# Mutating a minibinder against a Lachnospiraceae acyl-CoA thioester hydrolase

The target was an acyl-CoA thioester hydrolase from Lachnospiraceae.

Target sequence: MEIESYSWTHRAQYYETDQMGIVHHSNYIRWFEESRVEFLDKIGYSYKKLEDNGIISPVIEISCKYKSMVHFGDDVIITPTIKEFNGVRLTIYYEITDACTKELRSFGTSSHCFLGIDGRPLRLKKDHFDFYERLLNLVV

Starting binder: GKAARIKATKDLANSTVEFLQDQEEEEGDEEILRDEFLSMMAAMKQVIAGYSEEDKQLFYDVVEEGVKDSPILDSFFKEFMAQ

Predicted complex (target, then binder):
């Protein structure tokens, strides 16, 4: 299965940079999110599919550490992996690397819970077992 | 109004208690149960982050009352609140 090697490639855009051509650090969190969206889609559980099945997954926490700068026009690779999953909380780890040099630009985590559309806690293991099992089998 | 807000807060807290009680009934491993408990309480803390301090207190009061008769869940609740 390809999913263990999934990554998302992005070219830093002019609107993401300051007057010196340096990507503003807030964009790294947006890139984390884009990679997560694609990851979930690739494993068969897009955000749209989750919402259509009564699942919402708010973000509880995000962390981001900045190691080196990204400049306008650079290609970067964002690689999400599932670090932890206990059926209630999902933790995803991200690395952002330069596509050419492989230099680490940033890394971080996000954590997520799962609620019903009414905001009520969901029992993924009981009520959405296929999704629960899919995530559990992908923990690195 | 105030009455509708109090009801909504209590409803969310009671749904949380129901979740925690169901997990205790279904999960025999105390370490796994603890992890699930603390994870759900962290999620609910974020869900209610925009509530008034009065409504946050009401939420936690209802959860506390709902788990106090289970020694295991009560201990996890006290652990969470001490953080």
């Amino acid at each position: 299965m390809e999913i263990e090697s999934y990554s998302w490639t992005h070219r830093a855009q002019y609107y993401e940079t300051d007057q010196m051509g340096i990507v503003h650090h807030s964009n790294y969190i947006r890139w984390f999110e884009e990679s997560r969206v694609e990851f979930l889609d690739k494993i068969g559980y897009s955000y749209k599919k989750l919402e259509d099945n009564g699942i919402i997954s708010p973000v509880i926490e995000i962390s981001c550490k900045y190691k080196s700068m990204v400049h306008f026009g650079d290609d970067v690779i964002i690689t999400p992996t599932i670090k932890e999953f206990n059926g209630v909380r999902l933790t995803i780890y991200y690395e952002i690397t330069d596509a050419c040099t492989k230099e680490l630009r940033s890394f971080g985590t996000s954590s997520h819970c799962f609620l019903g559309i009414d905001g009520r806690p969901l029992r993924l293991k009981k009520d959405h077992f296929d999704f629960y099992e899919r995530l559990l089998n992908l923990v690195v | 109004g105030k009455a509708a807000r109090i009801k909504a807060t209590k409803d969310l807290a009671n749904s949380t208690v129901e979740f925690l009680q169901d997990q205790e009934e279904e999960e025999g491993d105390e370490e796994i149960l603890r992890d699930e408990f603390l994870s759900m309480m962290a999620a609910m803390k974020q869900v209610i982050a925009g509530y008034s301090e009065e409504d946050k207190q009401l939420f936690y009061d209802v959860v506390e009352e709902g788990v106090k008769d289970s020694p295991i869940l009560d201990s996890f609740f006290k652990e969470f609140m001490a953080q």

All structures and binding changes here were computed predictions, not lab measurements.

## The binder's first two helices and the loop between them

The first variant, E to K at position 26 plus A to K at position 43, rendered the binder far less sticky in the prediction. Originally, binder E26 formed a salt bridge with target K126, and binder A43 sat against target C113. The mutant could not be placed reliably on the target. Charge repulsion at 26 and a partly buried charge at 43 were both plausible causes, but neither was tested alone.

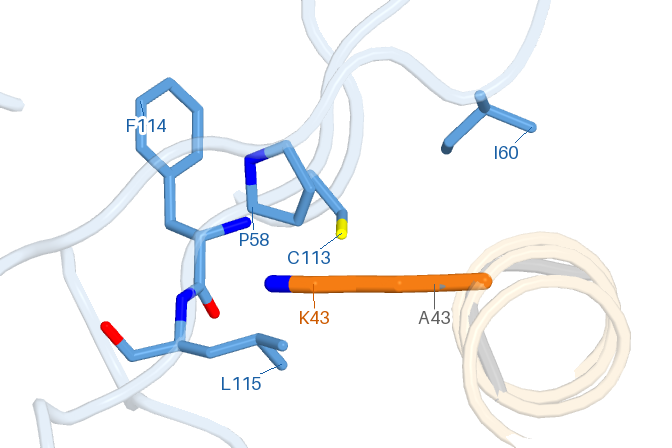
A to K at position 43, overlaid on the earlier pose, with the old side chain gray, the new one orange and target P58, I60, C113, F114 and L115 blue. The close-ups each come from a single predicted structure, whose polar contacts are dashed; the description keeps to bonds found in a majority of the models.

The predicted consequence of E to I at position 27 was preserved binding. Neither side chain at this loop position made steady contact with the target. Elsewhere, the salt bridge from binder E26 to target K126 disappeared amid other small changes, suggesting it was dispensable. The starting binder remained the best design so far.

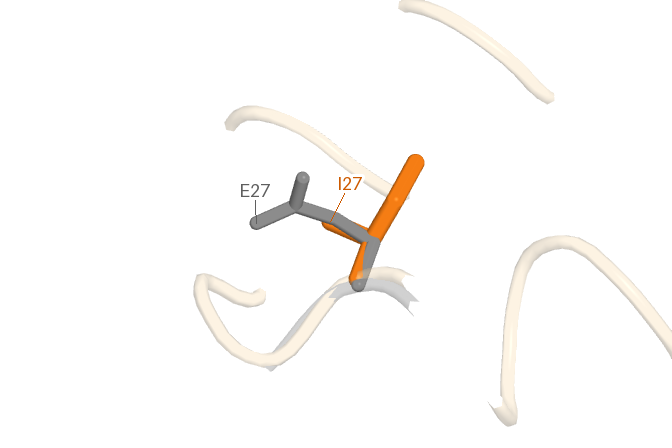
E to I at position 27, with the old binder overlaid on the new pose and no target residue near enough to draw.

With S to D at position 15, the binder was expected to bind about as before. The aspartate kept serine's contact with target R120 and added a salt bridge to it. Such pairs often barely repay the cost of shedding water, which may be why this one brought no gain. It was not kept.

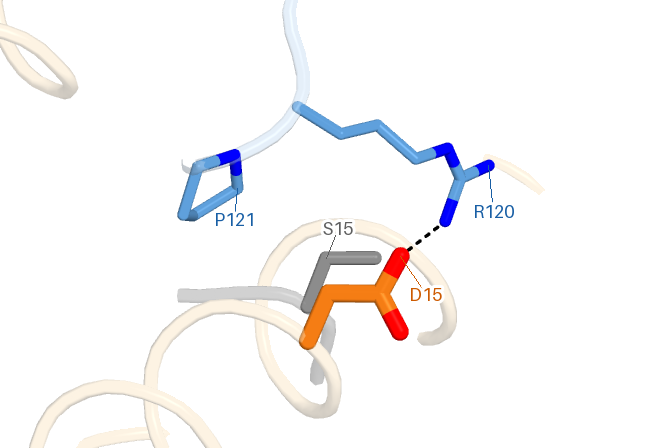
S to D at position 15, beside target R120 and P121.

Mutating M to A at position 40 made the modelled binder less sticky. Methionine had reached both V88 and P121 on the target, whereas alanine only grazed V88. The long, nonpolar side chain probably filled a hydrophobic space that a methyl group could not, and M40 stayed.

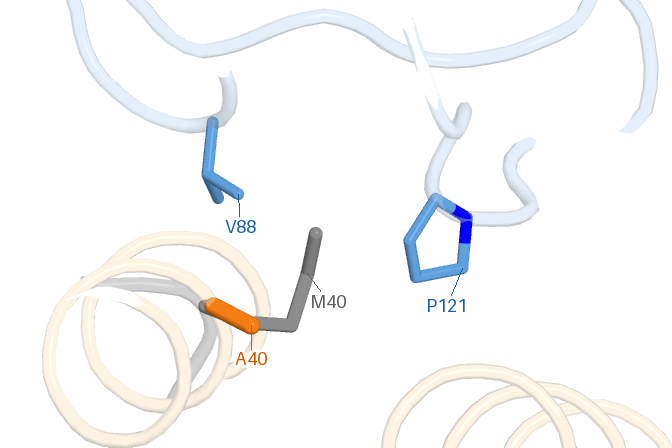
M to A at position 40, with target V88 and P121.

Combining E to Y at position 26 with M to W at position 44 greatly weakened predicted binding. Tyrosine gave up the salt bridge to target K126 and only brushed target R123. Tryptophan kept methionine's contact with target P121 and also reached R120. Its rigid ring may have fitted poorly against that loop, though the effects of the two mutations could not be separated.

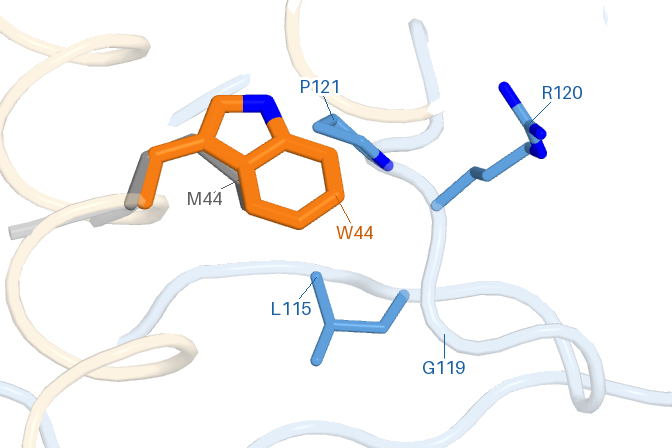
M to W at position 44, among target L115, G119, R120 and P121.

Given S to Y at position 15 and S to Q at position 39, the binder was predicted to bind less readily. Tyrosine still lay against target R120, but glutamine traded serine's hydrogen bond to target N86 for one to R89. The binder shifted, separating its M40 from target V88 and its A43 from target C113. That lost packing might explain the decline, whichever mutation caused it. The starting binder was still the best design so far.

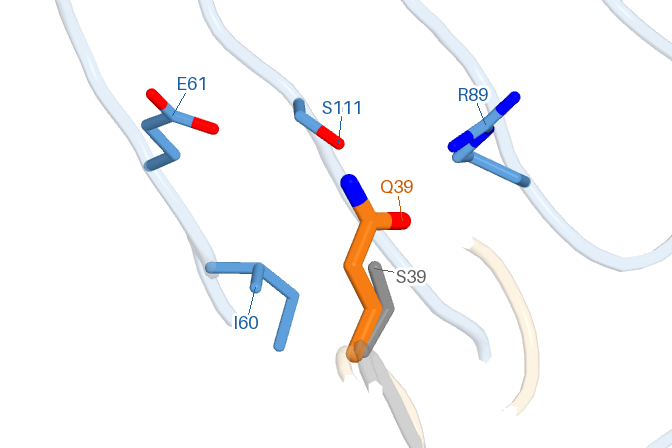
S to Q at position 39, with the old binder overlaid on the new pose near target I60, E61, R89 and S111.

## Behind the contact face and around target G119

Together, L to F at position 20 and I to K at position 72 rendered the binder stickier in the prediction. Neither position touched the target steadily, before or after, so direct contacts did not explain it. Among other changes, binder T16 now met target P121 and binder M40 met target L115, perhaps because the helices settled differently. Both mutations were carried forward, with their individual shares unknown.

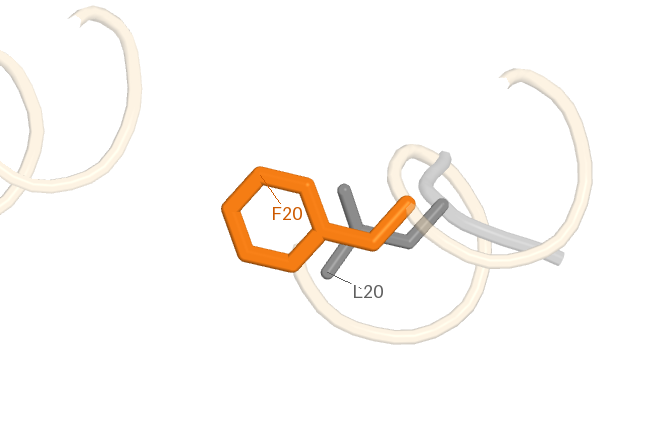
L to F at position 20, with no target residue within drawing range.

The computed consequence of M to Q at position 44 was strengthened binding. Glutamine retained the packing against target P121 and added a hydrogen bond to the backbone of target G119. Loops often leave backbone groups unpaired, and an amide with roughly methionine's reach seemed well suited to this one. The mutation joined the best design so far.

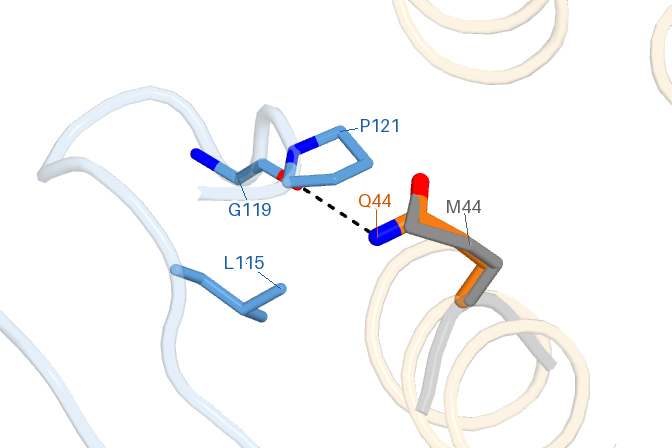
M to Q at position 44, next to target L115, G119 and P121.

With Q to M at position 23 and A to I at position 42, the binder was predicted to bind much as before. Glutamine had rested against target R123, while methionine only skimmed it and V88. Isoleucine touched target I60, as alanine had. The salt bridge from binder D22 to target R123 was lost, but other contacts formed and may have compensated. Neither mutation was kept.

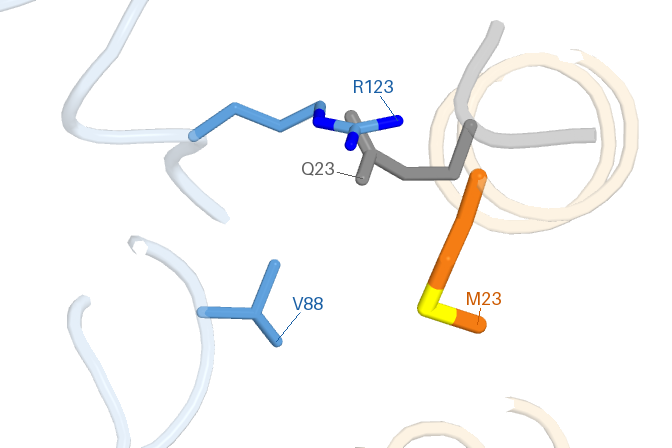
Q to M at position 23, near target V88 and R123.

Changing L to Q at position 12 left the modelled binder about as sticky as it had been. Leucine had packed against target G119 and R120, and glutamine instead hydrogen-bonded to the G119 backbone. This looked like an even trade of packing for a polar bond, and L12 stayed.

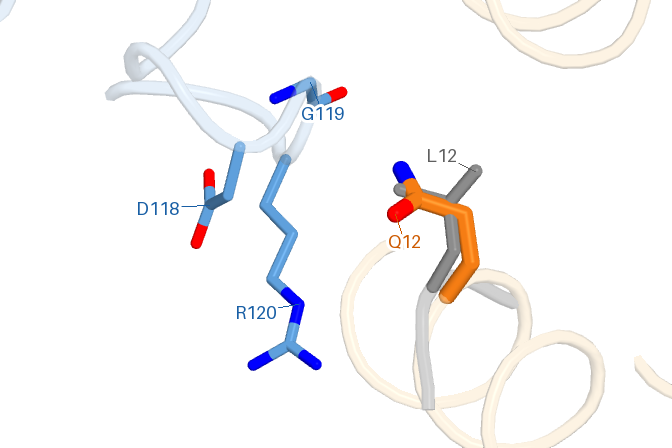
L to Q at position 12, alongside target D118, G119 and R120.

The predicted result of E to D at position 65 was preserved binding. This site on the binder's third helix had no steady target contact with either residue, so shortening the side chain while keeping its charge presumably changed little. The mutation was set aside.

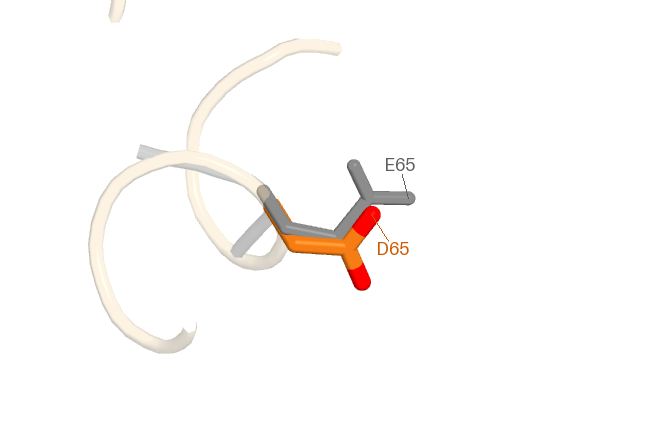
E to D at position 65, too far from the target for any of its residues to appear.

## The target's C113 patch and D118 to R120 loop

Carrying A to L at position 43, the binder was expected to bind about as well as before. Leucine kept alanine's contact with target C113 and extended to P58 and I60. The patch apparently had room for a larger nonpolar group, but filling it brought no clear benefit, so A43 remained.

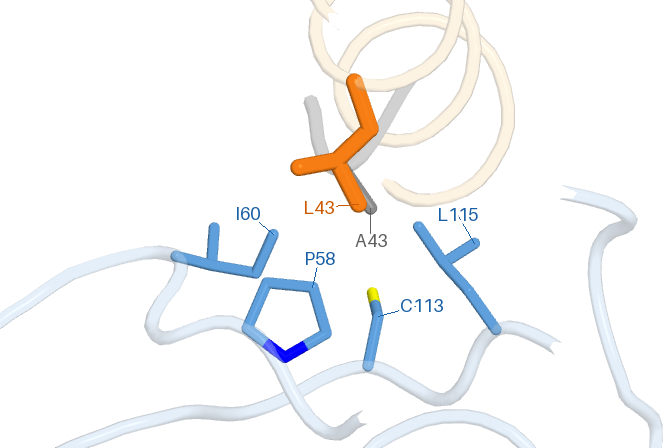
A to L at position 43, among target P58, I60, C113 and L115.

In the next variant, L to E at position 12 rendered the binder less sticky in the prediction. Leucine's packing against target G119 and R120 dwindled to a glancing touch. Since the similarly sized glutamine had been tolerated, the carboxylate was the likely problem: it could not donate a hydrogen bond to the backbone, and target D118 may have repelled it. The mutation was dropped.

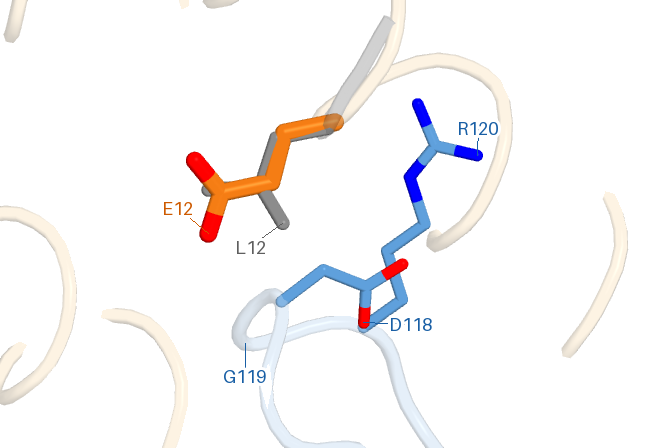
L to E at position 12, beside target D118, G119 and R120.

The computed outcome of S to W at position 15 was essentially unchanged binding. Tryptophan touched target D118 as well as R120, but the binder's neighbouring L12, T16 and F19 each lost some packing. The gains and losses may have cancelled, and serine was retained.

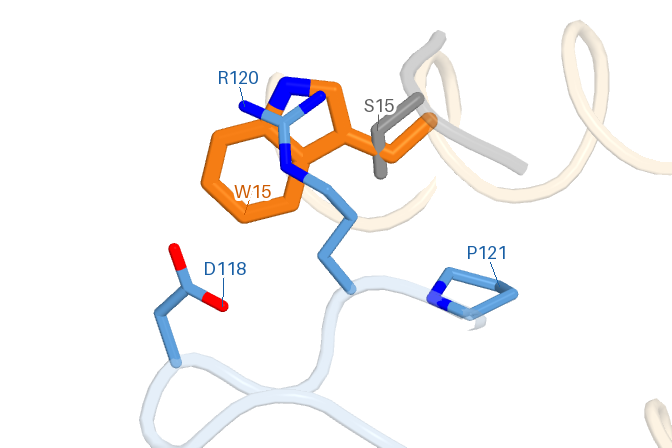
S to W at position 15, with target D118, R120 and P121.

## Target N86, V59 and the arginines

With E to Q at position 36, the binder was predicted to bind more readily. Both residues packed against target V88, but glutamine also hydrogen-bonded to the backbone of target N86. Its amide supplied a donor that glutamate lacked, with almost no change in shape, which probably accounted for the gain. Binder I32 also came to touch target N86, and binder M40 met target V88. This variant became the best design so far.

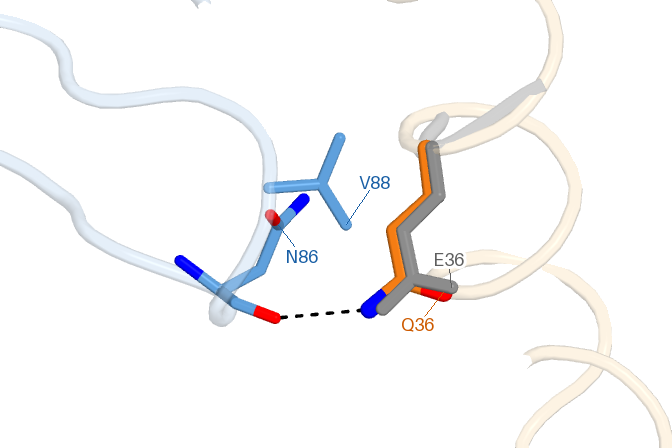
E to Q at position 36, next to target N86 and V88.

Mutating Q to M at position 46 left the modelled binder no more or less sticky. A hydrogen bond to the backbone of target V59 gave way to packing against V59 and I60. The two ways of engaging this stretch seemed roughly equivalent, and Q46 stayed.

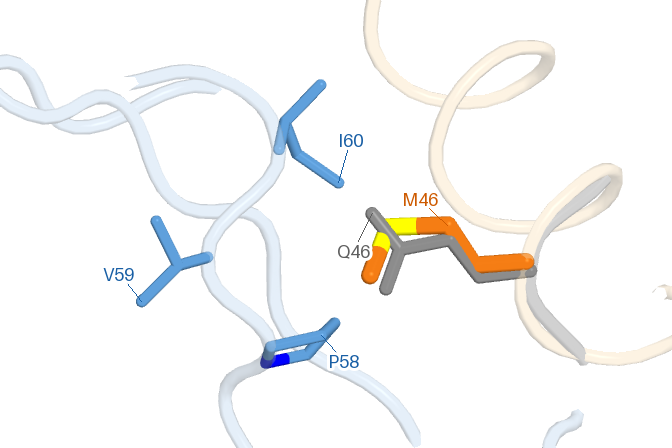
Q to M at position 46, near target P58, V59 and I60.

The predicted consequence of D to N at position 22 was preserved binding. Asparagine lost the salt bridge to target R123 but still lay against that arginine, suggesting the charge pair contributed little overall. The mutation was not adopted.

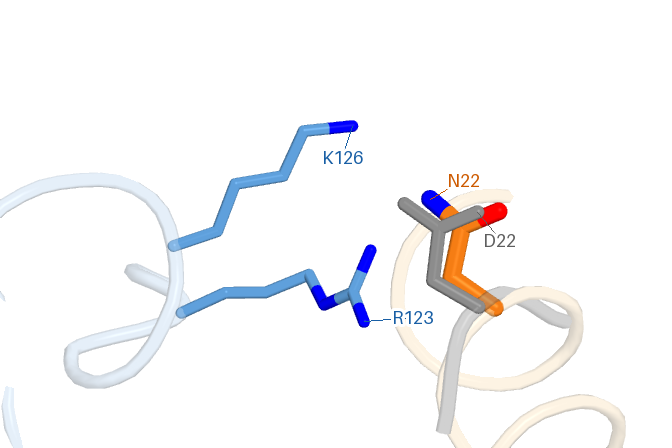
D to N at position 22, with target R123 and K126.

After S to A at position 15, the binder was expected to bind as before. Alanine touched target R120 just as serine had, so the hydroxyl appeared unnecessary. The best design so far was unchanged.

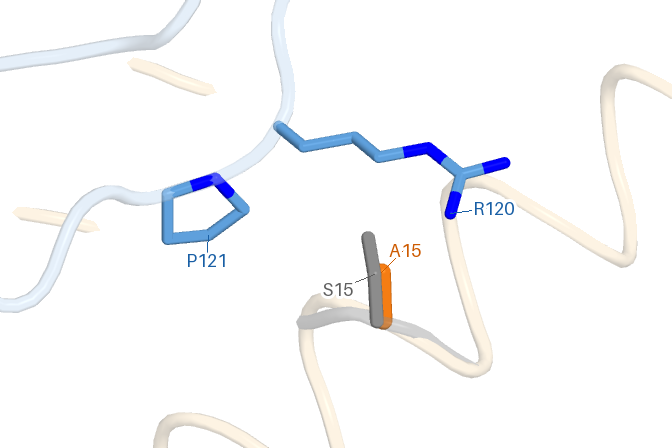
S to A at position 15, alongside target R120 and P121.

## The interface as a whole

The overall best design carried L to F at position 20, E to Q at position 36, M to Q at position 44 and I to K at position 72. Its predicted binding was far better than the starting binder's, and its interface was modelled with confidence.

Final binder: GKAARIKATKDLANSTVEFFQDQEEEEGDEEILRDQFLSMMAAQKQVIAGYSEEDKQLFYDVVEEGVKDSPKLDSFFKEFMAQ

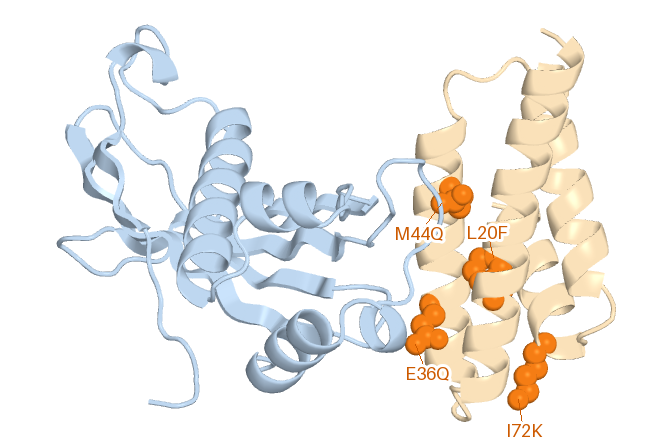
The whole final complex, with the target pale blue, the binder pale orange and the side chains that differ from the start as orange spheres.

The predictions favored a nonpolar centre flanked by hydrogen bonds to the target's backbone. Binder M40 covered target V88, C113, L115 and P121, and trimming it to alanine hurt. Binder F19 spanned target V88 and P121 to R123, though it was never mutated. Glutamines at binder positions 36 and 44 gave the clearest gains, each keeping its packing while bonding to a target loop, at N86 and G119 respectively. Binder F20 and K72 helped as a pair, apparently indirectly.

Salt bridges seemed to matter less, since adding one at binder position 15 or removing one at 22 changed little. Position 15 accepted small, acidic and bulky residues, 43 took alanine or leucine, 46 took glutamine or methionine, and 12 took leucine or glutamine. The predictions argued against glutamate at 12 and alanine at 40. They also disfavored the binder combinations K26 with K43, Y26 with W44, and Y15 with Q39, without showing which member of each pair was responsible.